# Fitting a minibinder to a deaminase

A lysine sits on a loop of the target, diaminohydroxyphosphoribosylaminopyrimidine deaminase from Cytophagales, offering a binder a charged tip, a hydrocarbon stem and backbone groups for hydrogen bonding.

Target sequence: MSDELYMRRVLELAERGKDKVAPNPLVGCILVKDDQIIGEGWHQEYGKAHAERNAIDSVKNPELIPGSTAFVNLEPCSHYGKTPPCSDLLVHHRVKRVVISNIDPNPLVDGGGIKKLREAGIEVIVGILKQEGEALNHAFFQHMKQKIGPESIIS

Starting binder, 74 residues: WSEEELDREVRRYFEMIRKVKSMREAFRLLLRISKSMPYSLFERIADKMDERVENMDLSDDAKEGVLYFLNGSN

That lysine is K82. The binder's helices 3 and 4 meet its loop, helix 2 lies against target L108 and I148, and the tail reaches target H50, E52 and C77. All structures and outcomes here come from a computational model, so they are plausible predictions that no experiment has checked.

Each candidate adds binder mutations to the best design so far, initially the starting binder. Only improvements carry forward.

## Candidate 1

Q: Binder F42 touches target G81, A46 touches K82, and D50 and D61 form salt bridges with K82 and K147, respectively. What follows from F42V, A46M, D50Y and D61N?

A: They are predicted to destabilize the complex. Both salt bridges disappear, M46 shifts to target G81, and binder Y39 loses its hydrogen bonds to the loop, which the added bulk may displace.

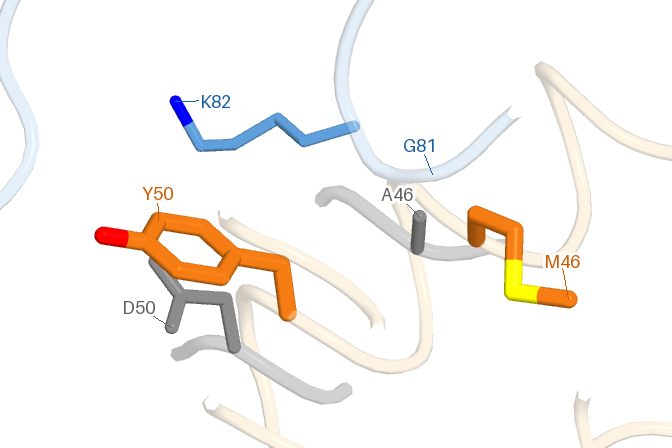
A46M and D50Y beside target G81 and K82, with old side chains gray, new ones orange and target residues blue. Only one of the repeated predictions is pictured each time, with dashes for its possible hydrogen bonds; the description keeps to bonds found in a majority of the models.

## Candidate 2

Q: Binder Y39 lies against target Y80, T83 and P84 and hydrogen-bonds to the loop backbone, while E64 bonds to target H143. How do Y39R and E64L fare?

A: Binding is predicted to diminish. R39 engages only target Y80, and L64 touches target P23 and H143 without a hydrogen bond. Uncovering T83 and P84 probably contributes.

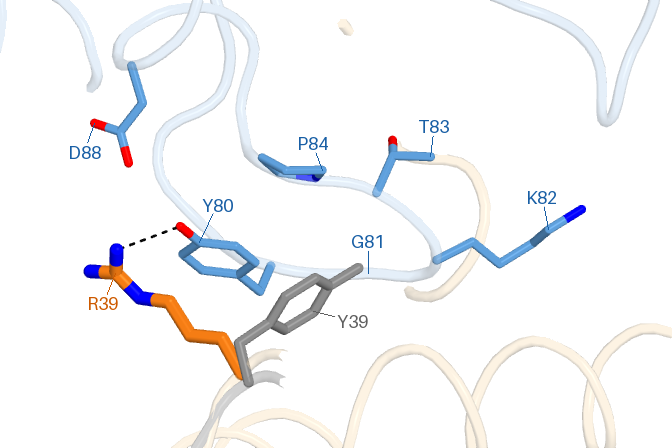
Y39R with target Y80, T83 and P84.

## Candidate 3

Q: Binder F69 contacts target H79, Y80 and G81, and L70 pairs backbones with K82. What do F69M and L70R do?

A: The pair is predicted to diminish binding. The binder cannot be placed reliably, so contacts offer no explanation.

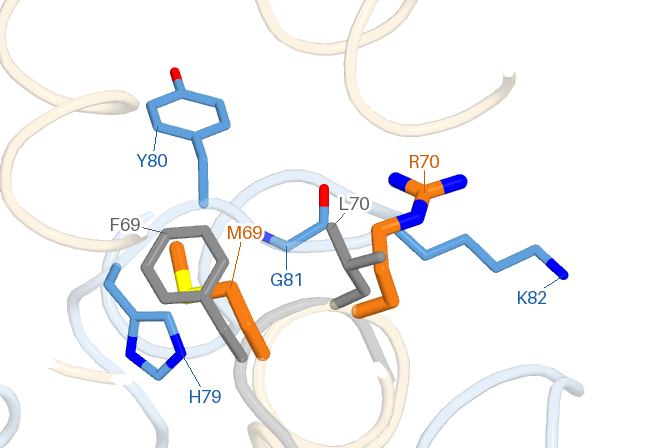
F69M and L70R near target H79 through K82.

## Candidate 4

Q: Binder L31 grazes target H79 and L108, and D47 grazes K82. Do L31F and D47S matter?

A: Predicted binding stays about level. F31 settles against target H79, while binder F27 leaves target N106 and I148, so gains may offset losses.

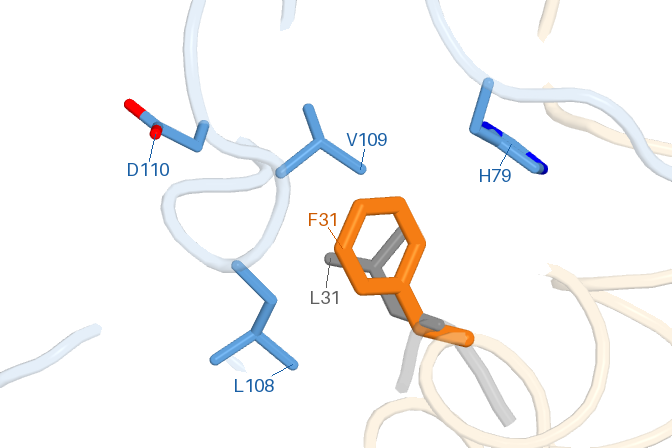
L31F beside target H79 and L108.

## Candidate 5

Q: Binder A46 rests on target K82, and F69 on H79 through G81. What happens with A46H and F69W?

A: They are predicted to destabilize the complex greatly. No dependable arrangement emerges, so crowding of the loop by the larger side chains is only a guess.

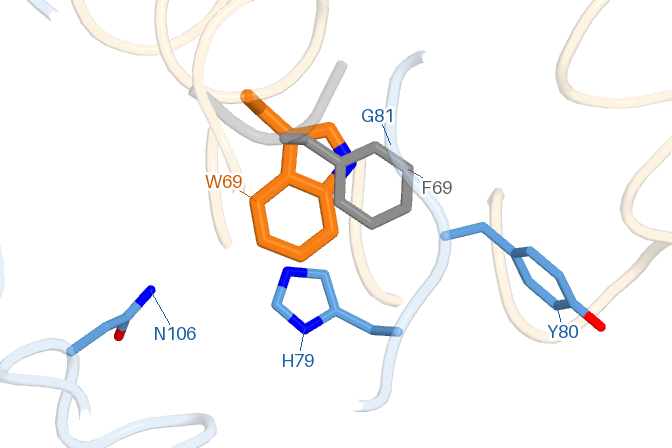
F69W with target H79, Y80, G81 and N106.

## Candidate 6

Q: Binder R24 leans on target L108 and I148, and D50 pairs its charge with K82. What about R24V and D50A?

A: Modelled stability hardly changes. V24 keeps those partners and adds target I153, while A50 still touches K82. The salt bridge seems dispensable here, though a new bond from binder N71 to K82 may compensate.

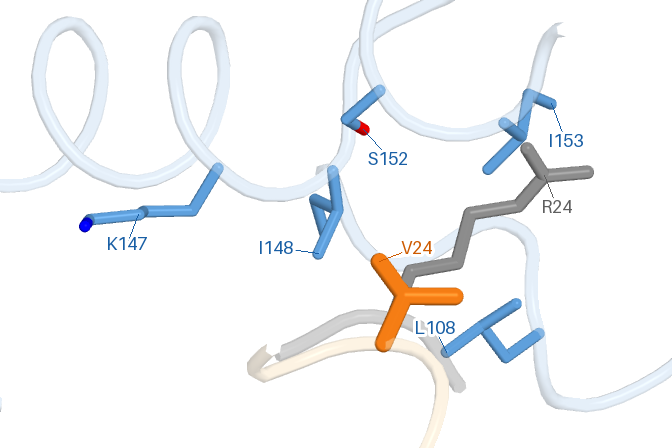
R24V near target L108, I148 and I153.

## Candidate 7

Q: Binder W1 has no steady partner, M23 touches target M144 and K147, D47 skims K82, and S73 meets H50 and C77. How do W1P, M23V, D47E and S73P fare?

A: Together they are predicted to boost binding, and all carry forward. P73 nestles against target P25 and F140, binder G72 takes over the bond to H50, and V23 contacts target K147 and I148. P1 and E47 lack steady contacts. Proline's nonpolar ring plausibly suits its new neighbors, but its share is not isolated.

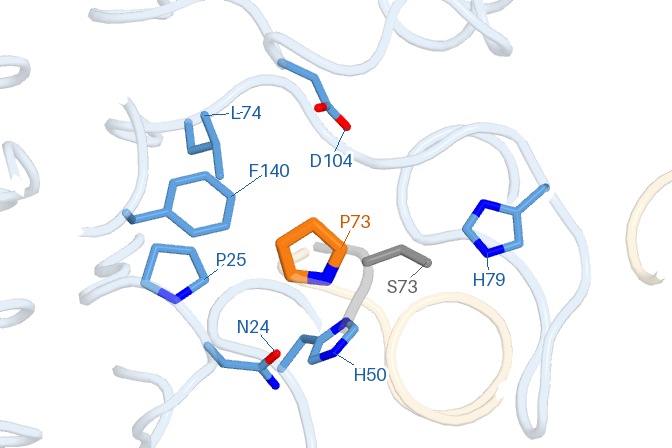
S73P among target P25, H50 and F140.

## Candidate 8

Q: Binder R28 touches target L108, Y39 the K82 loop, E64 H143, and P73 both P25 and F140. What comes of R28Y, Y39K, E64Y and P73V?

A: Binding is predicted to diminish sharply. Without a trustworthy model of the complex, no single mutation can be blamed.

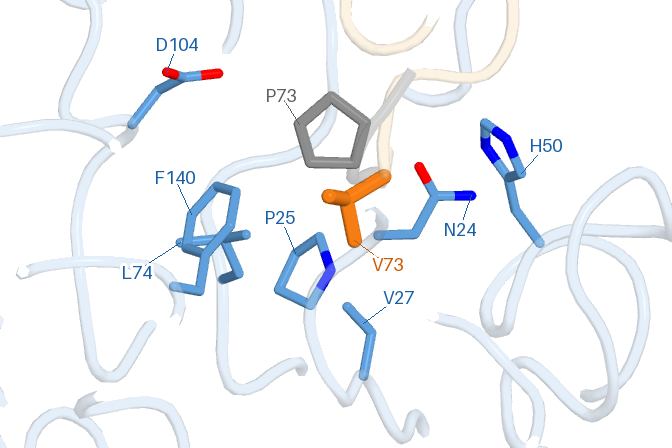
P73V near target P25 and F140.

## Candidate 9

Q: Binder F27 spans target H79, N106, L108, V109 and I148, and N71 hydrogen-bonds to target Y46 and K82. What do F27L and N71M do?

A: They are predicted to destabilize the complex. L27 retains only L108 and I148, and M71 touches target Y46, G47 and K82 without asparagine's side-chain bonds. New salt bridges elsewhere apparently fail to compensate.

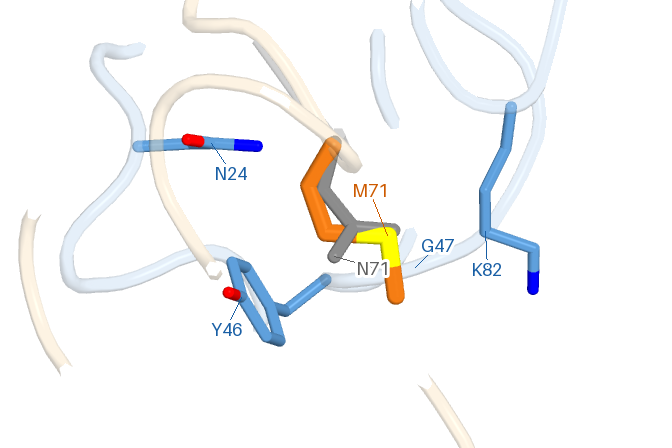
N71M with target Y46, G47 and K82.

## Candidate 10

Q: Binder Y39 covers target Y80, T83 and P84, and F69 covers H79 through G81. What is the effect of Y39V and F69G?

A: The mutations are predicted to diminish binding. V39 reaches only Y80, and G69 keeps just a backbone bond to H79. Removing both rings likely leaves too much of the loop bare.

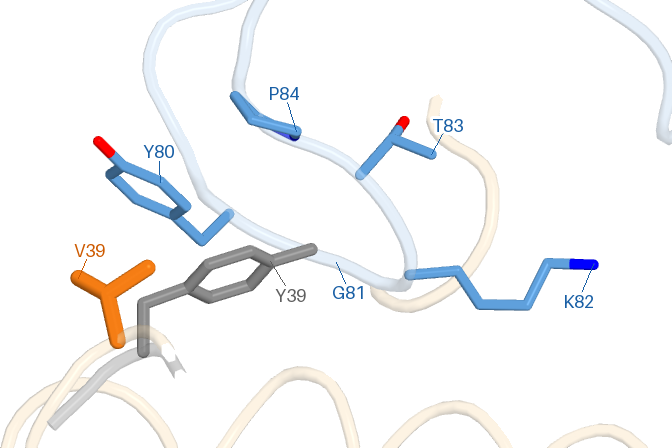
Y39V beside target Y80, T83 and P84.

## Candidate 11

Q: Binder Y39 also bonds to the backbone of target G81 through T83, whereas E43 scarcely reaches K82. What follows from Y39G and E43M?

A: This pair is predicted to stabilize the complex and joins the best design so far. G39 only brushes target Y80, but M43 now lies across Y80, K82, T83 and P84. A flexible, nonpolar methionine one helical turn along appears to take over the tyrosine's job.

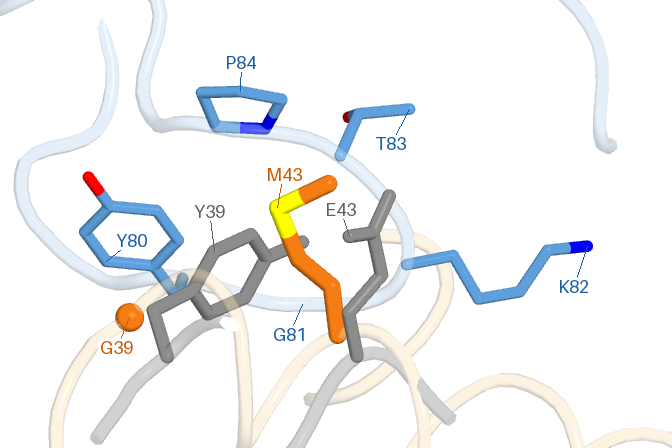
Y39G and E43M along target Y80 through P84.

## Candidate 12

Q: Binder M43 covers the K82 loop, while L31 lightly touches target H79 and L108, E47 skims K82, and L67 skims target Y46. How do L31V, M43R, E47F and L67F fare?

A: The complex is predicted to be strongly destabilized. R43 bonds to K82's backbone but abandons Y80, T83 and P84. F47 touches K82, while V31 and F67 gain nothing. Losing methionine's nonpolar cover is one likely cause.

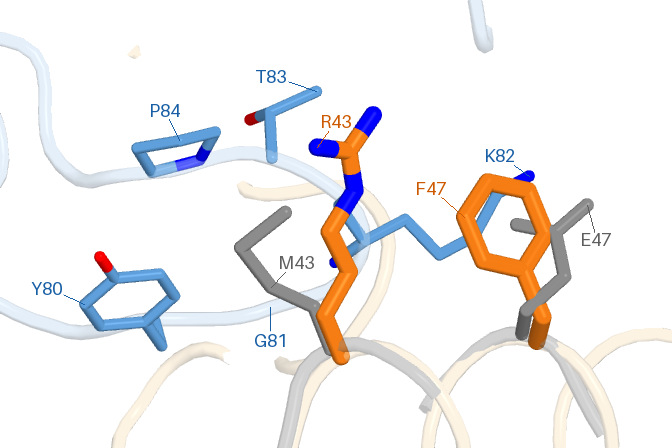
M43R and E47F near target Y80 through P84.

## Candidate 13

Q: Binder Y68 sits against target M144 and I148, and F69 touches H79 and bonds to it through the backbone. What about Y68L and F69V?

A: They are predicted to boost binding, and both are kept. L68 retains M144, and V69 only skims the loop. Meanwhile, binder R24 gains target L108 and a bond to I148's backbone, and L31 meets H79. Smaller side chains may let helix 2 settle, although the local contacts alone do not explain the gain.

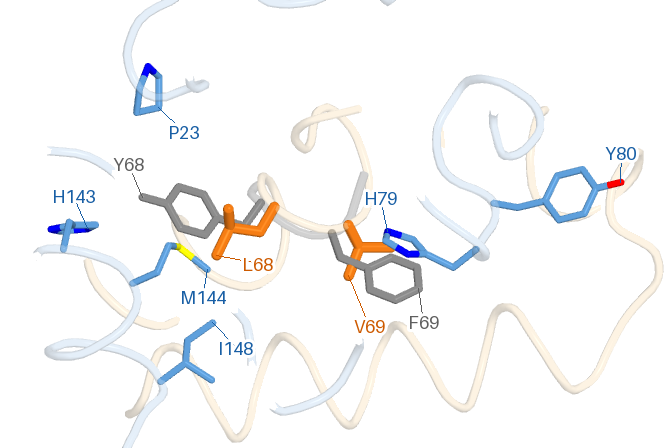
Y68L and F69V with target H79, M144 and I148.

## Candidate 14

Q: Binder F27 contacts target N106, L108 and V109, and G72's backbone bonds to target H50. What do F27T and G72H do?

A: Predicted binding is essentially unchanged. T27 keeps only L108, while H72 lies against target H50, C77 and H79 and bonds to T83's backbone. These effects may cancel.

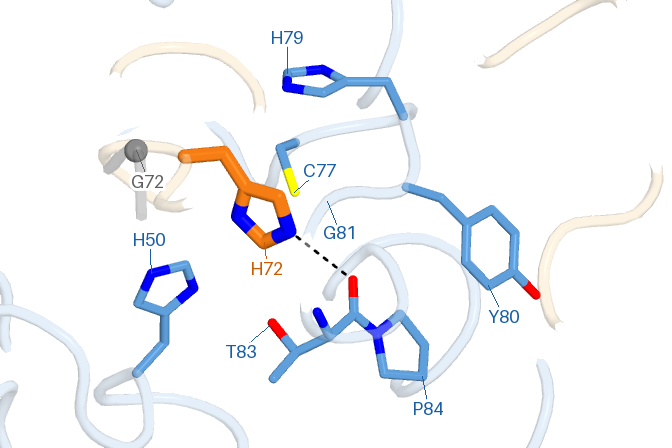
G72H among target H50, C77, H79 and T83.

## Candidate 15

Q: Binder R24 meets target L108 and I148, S34 grazes Y80, F42 touches Y80 and G81, and P73 touches P25 and F140. What comes of R24D, S34L, F42W and P73W?

A: They are predicted to diminish binding greatly. All make new contacts, with W73 reaching target N24, L74, D104, N106 and M144, so the contacts do not explain the drop. The tryptophans may be too bulky to fit without strain.

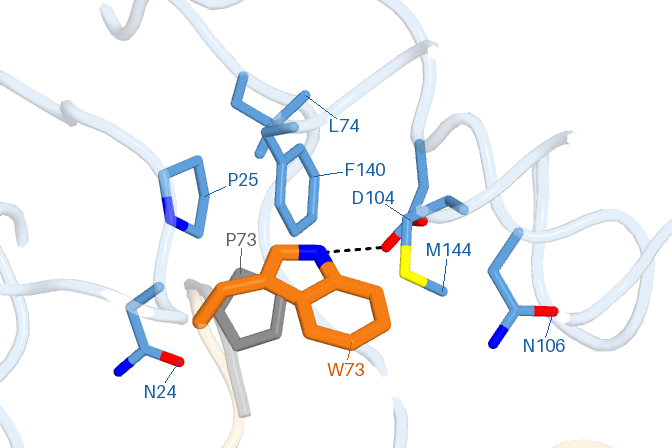
P73W amid target P25, D104, F140 and M144.

## Candidate 16

Q: Binder G39 and L67 make only glancing contact with target Y80 and Y46, respectively. How do G39Y and L67W fare?

A: A large destabilization is predicted. Y39 touches Y80 without recovering its earlier bonds, perhaps because binder M43 now occupies that patch. W67 adds bulk but no contact and could also be responsible.

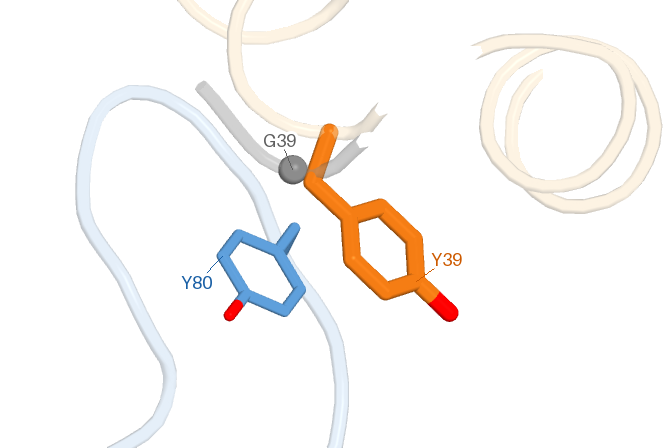
G39Y beside target Y80.

## Candidate 17

Q: Binder A46 touches target K82, and L70 bonds to its backbone. What happens with A46L and L70Q?

A: Binding is predicted to diminish steeply. Q70 preserves the backbone bond, but L46 shifts to target G81, binder F42 loses G81, and D50 loses K82. As with methionine earlier, a larger residue at position 46 seems to disturb the loop's fit.

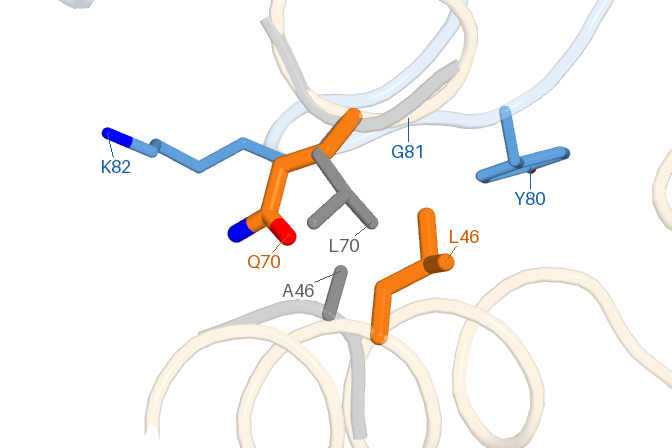
L70Q and A46L near target Y80, G81 and K82.

## Candidate 18

Q: Binder V23 rests on target K147 and I148, and P73 on P25 and F140. What is the effect of V23L and P73S?

A: The complex is predicted to be about equally stable. Both replacements keep the same partners, suggesting that proline is not essential at position 73.

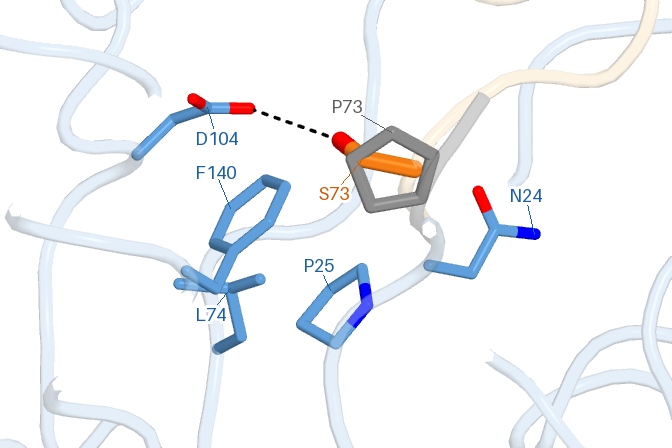
P73S with target P25 and F140.

## Candidate 19

Q: With binder V23 against target K147 and I148, and A46 against K82, what do V23Q and A46D do?

A: They are predicted to destabilize the complex severely. Q23 loses I148, D46 finds no steady partner, and binder M43 leaves Y80 and K82. Despite the lysine's opposite charge, aspartate probably fits this close-packed spot poorly.

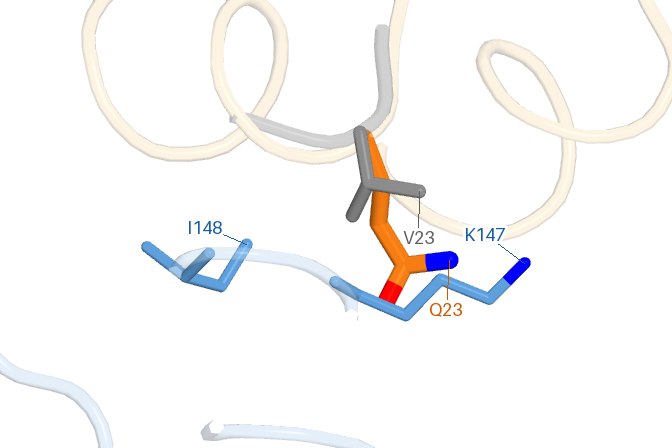
V23Q beside target K147 and I148.

## What the predictions favor

The best design overall is candidate 13: PSEEELDREVRRYFEMIRKVKSVREAFRLLLRISKSMPGSLFMRIAEKMDERVENMDLSDDAKEGVLLVLNGPN

It carries W1P, M23V, Y39G, E43M, D47E, Y68L, F69V and S73P. Its interface is confidently modelled, and its predicted binding is far better than the starting binder's.

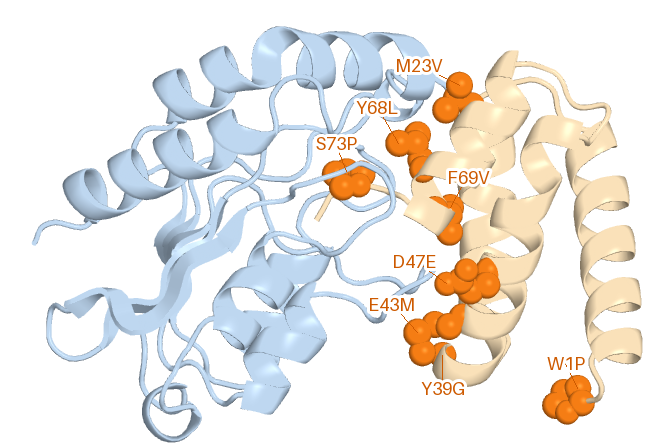
The final complex, with the target pale blue, the binder pale orange and side chains that differ from the start as orange spheres.

Because mutations always come in groups, these preferences are inferences. The predictions favor nonpolar cover on the target's K82 loop, from binder F42 and M43, with glycine at 39 and a small alanine at 46. Binder L70's backbone and N71's polar side chain hydrogen-bond to K82, while D50's salt bridge appears optional.

Toward target L108, M144 and I148, they favor valine or leucine at binder position 23, phenylalanine at 27 unless its loss is offset, and leucine at 68 paired with valine at 69. In the tail, a compact proline or serine at 73 suits target P25 and F140, while N74, never varied, bonds to target E52 and nearby backbone.

The combinations to avoid are those that enlarge binder position 46, put aromatic bulk at 67, or leave target T83 and P84 uncovered.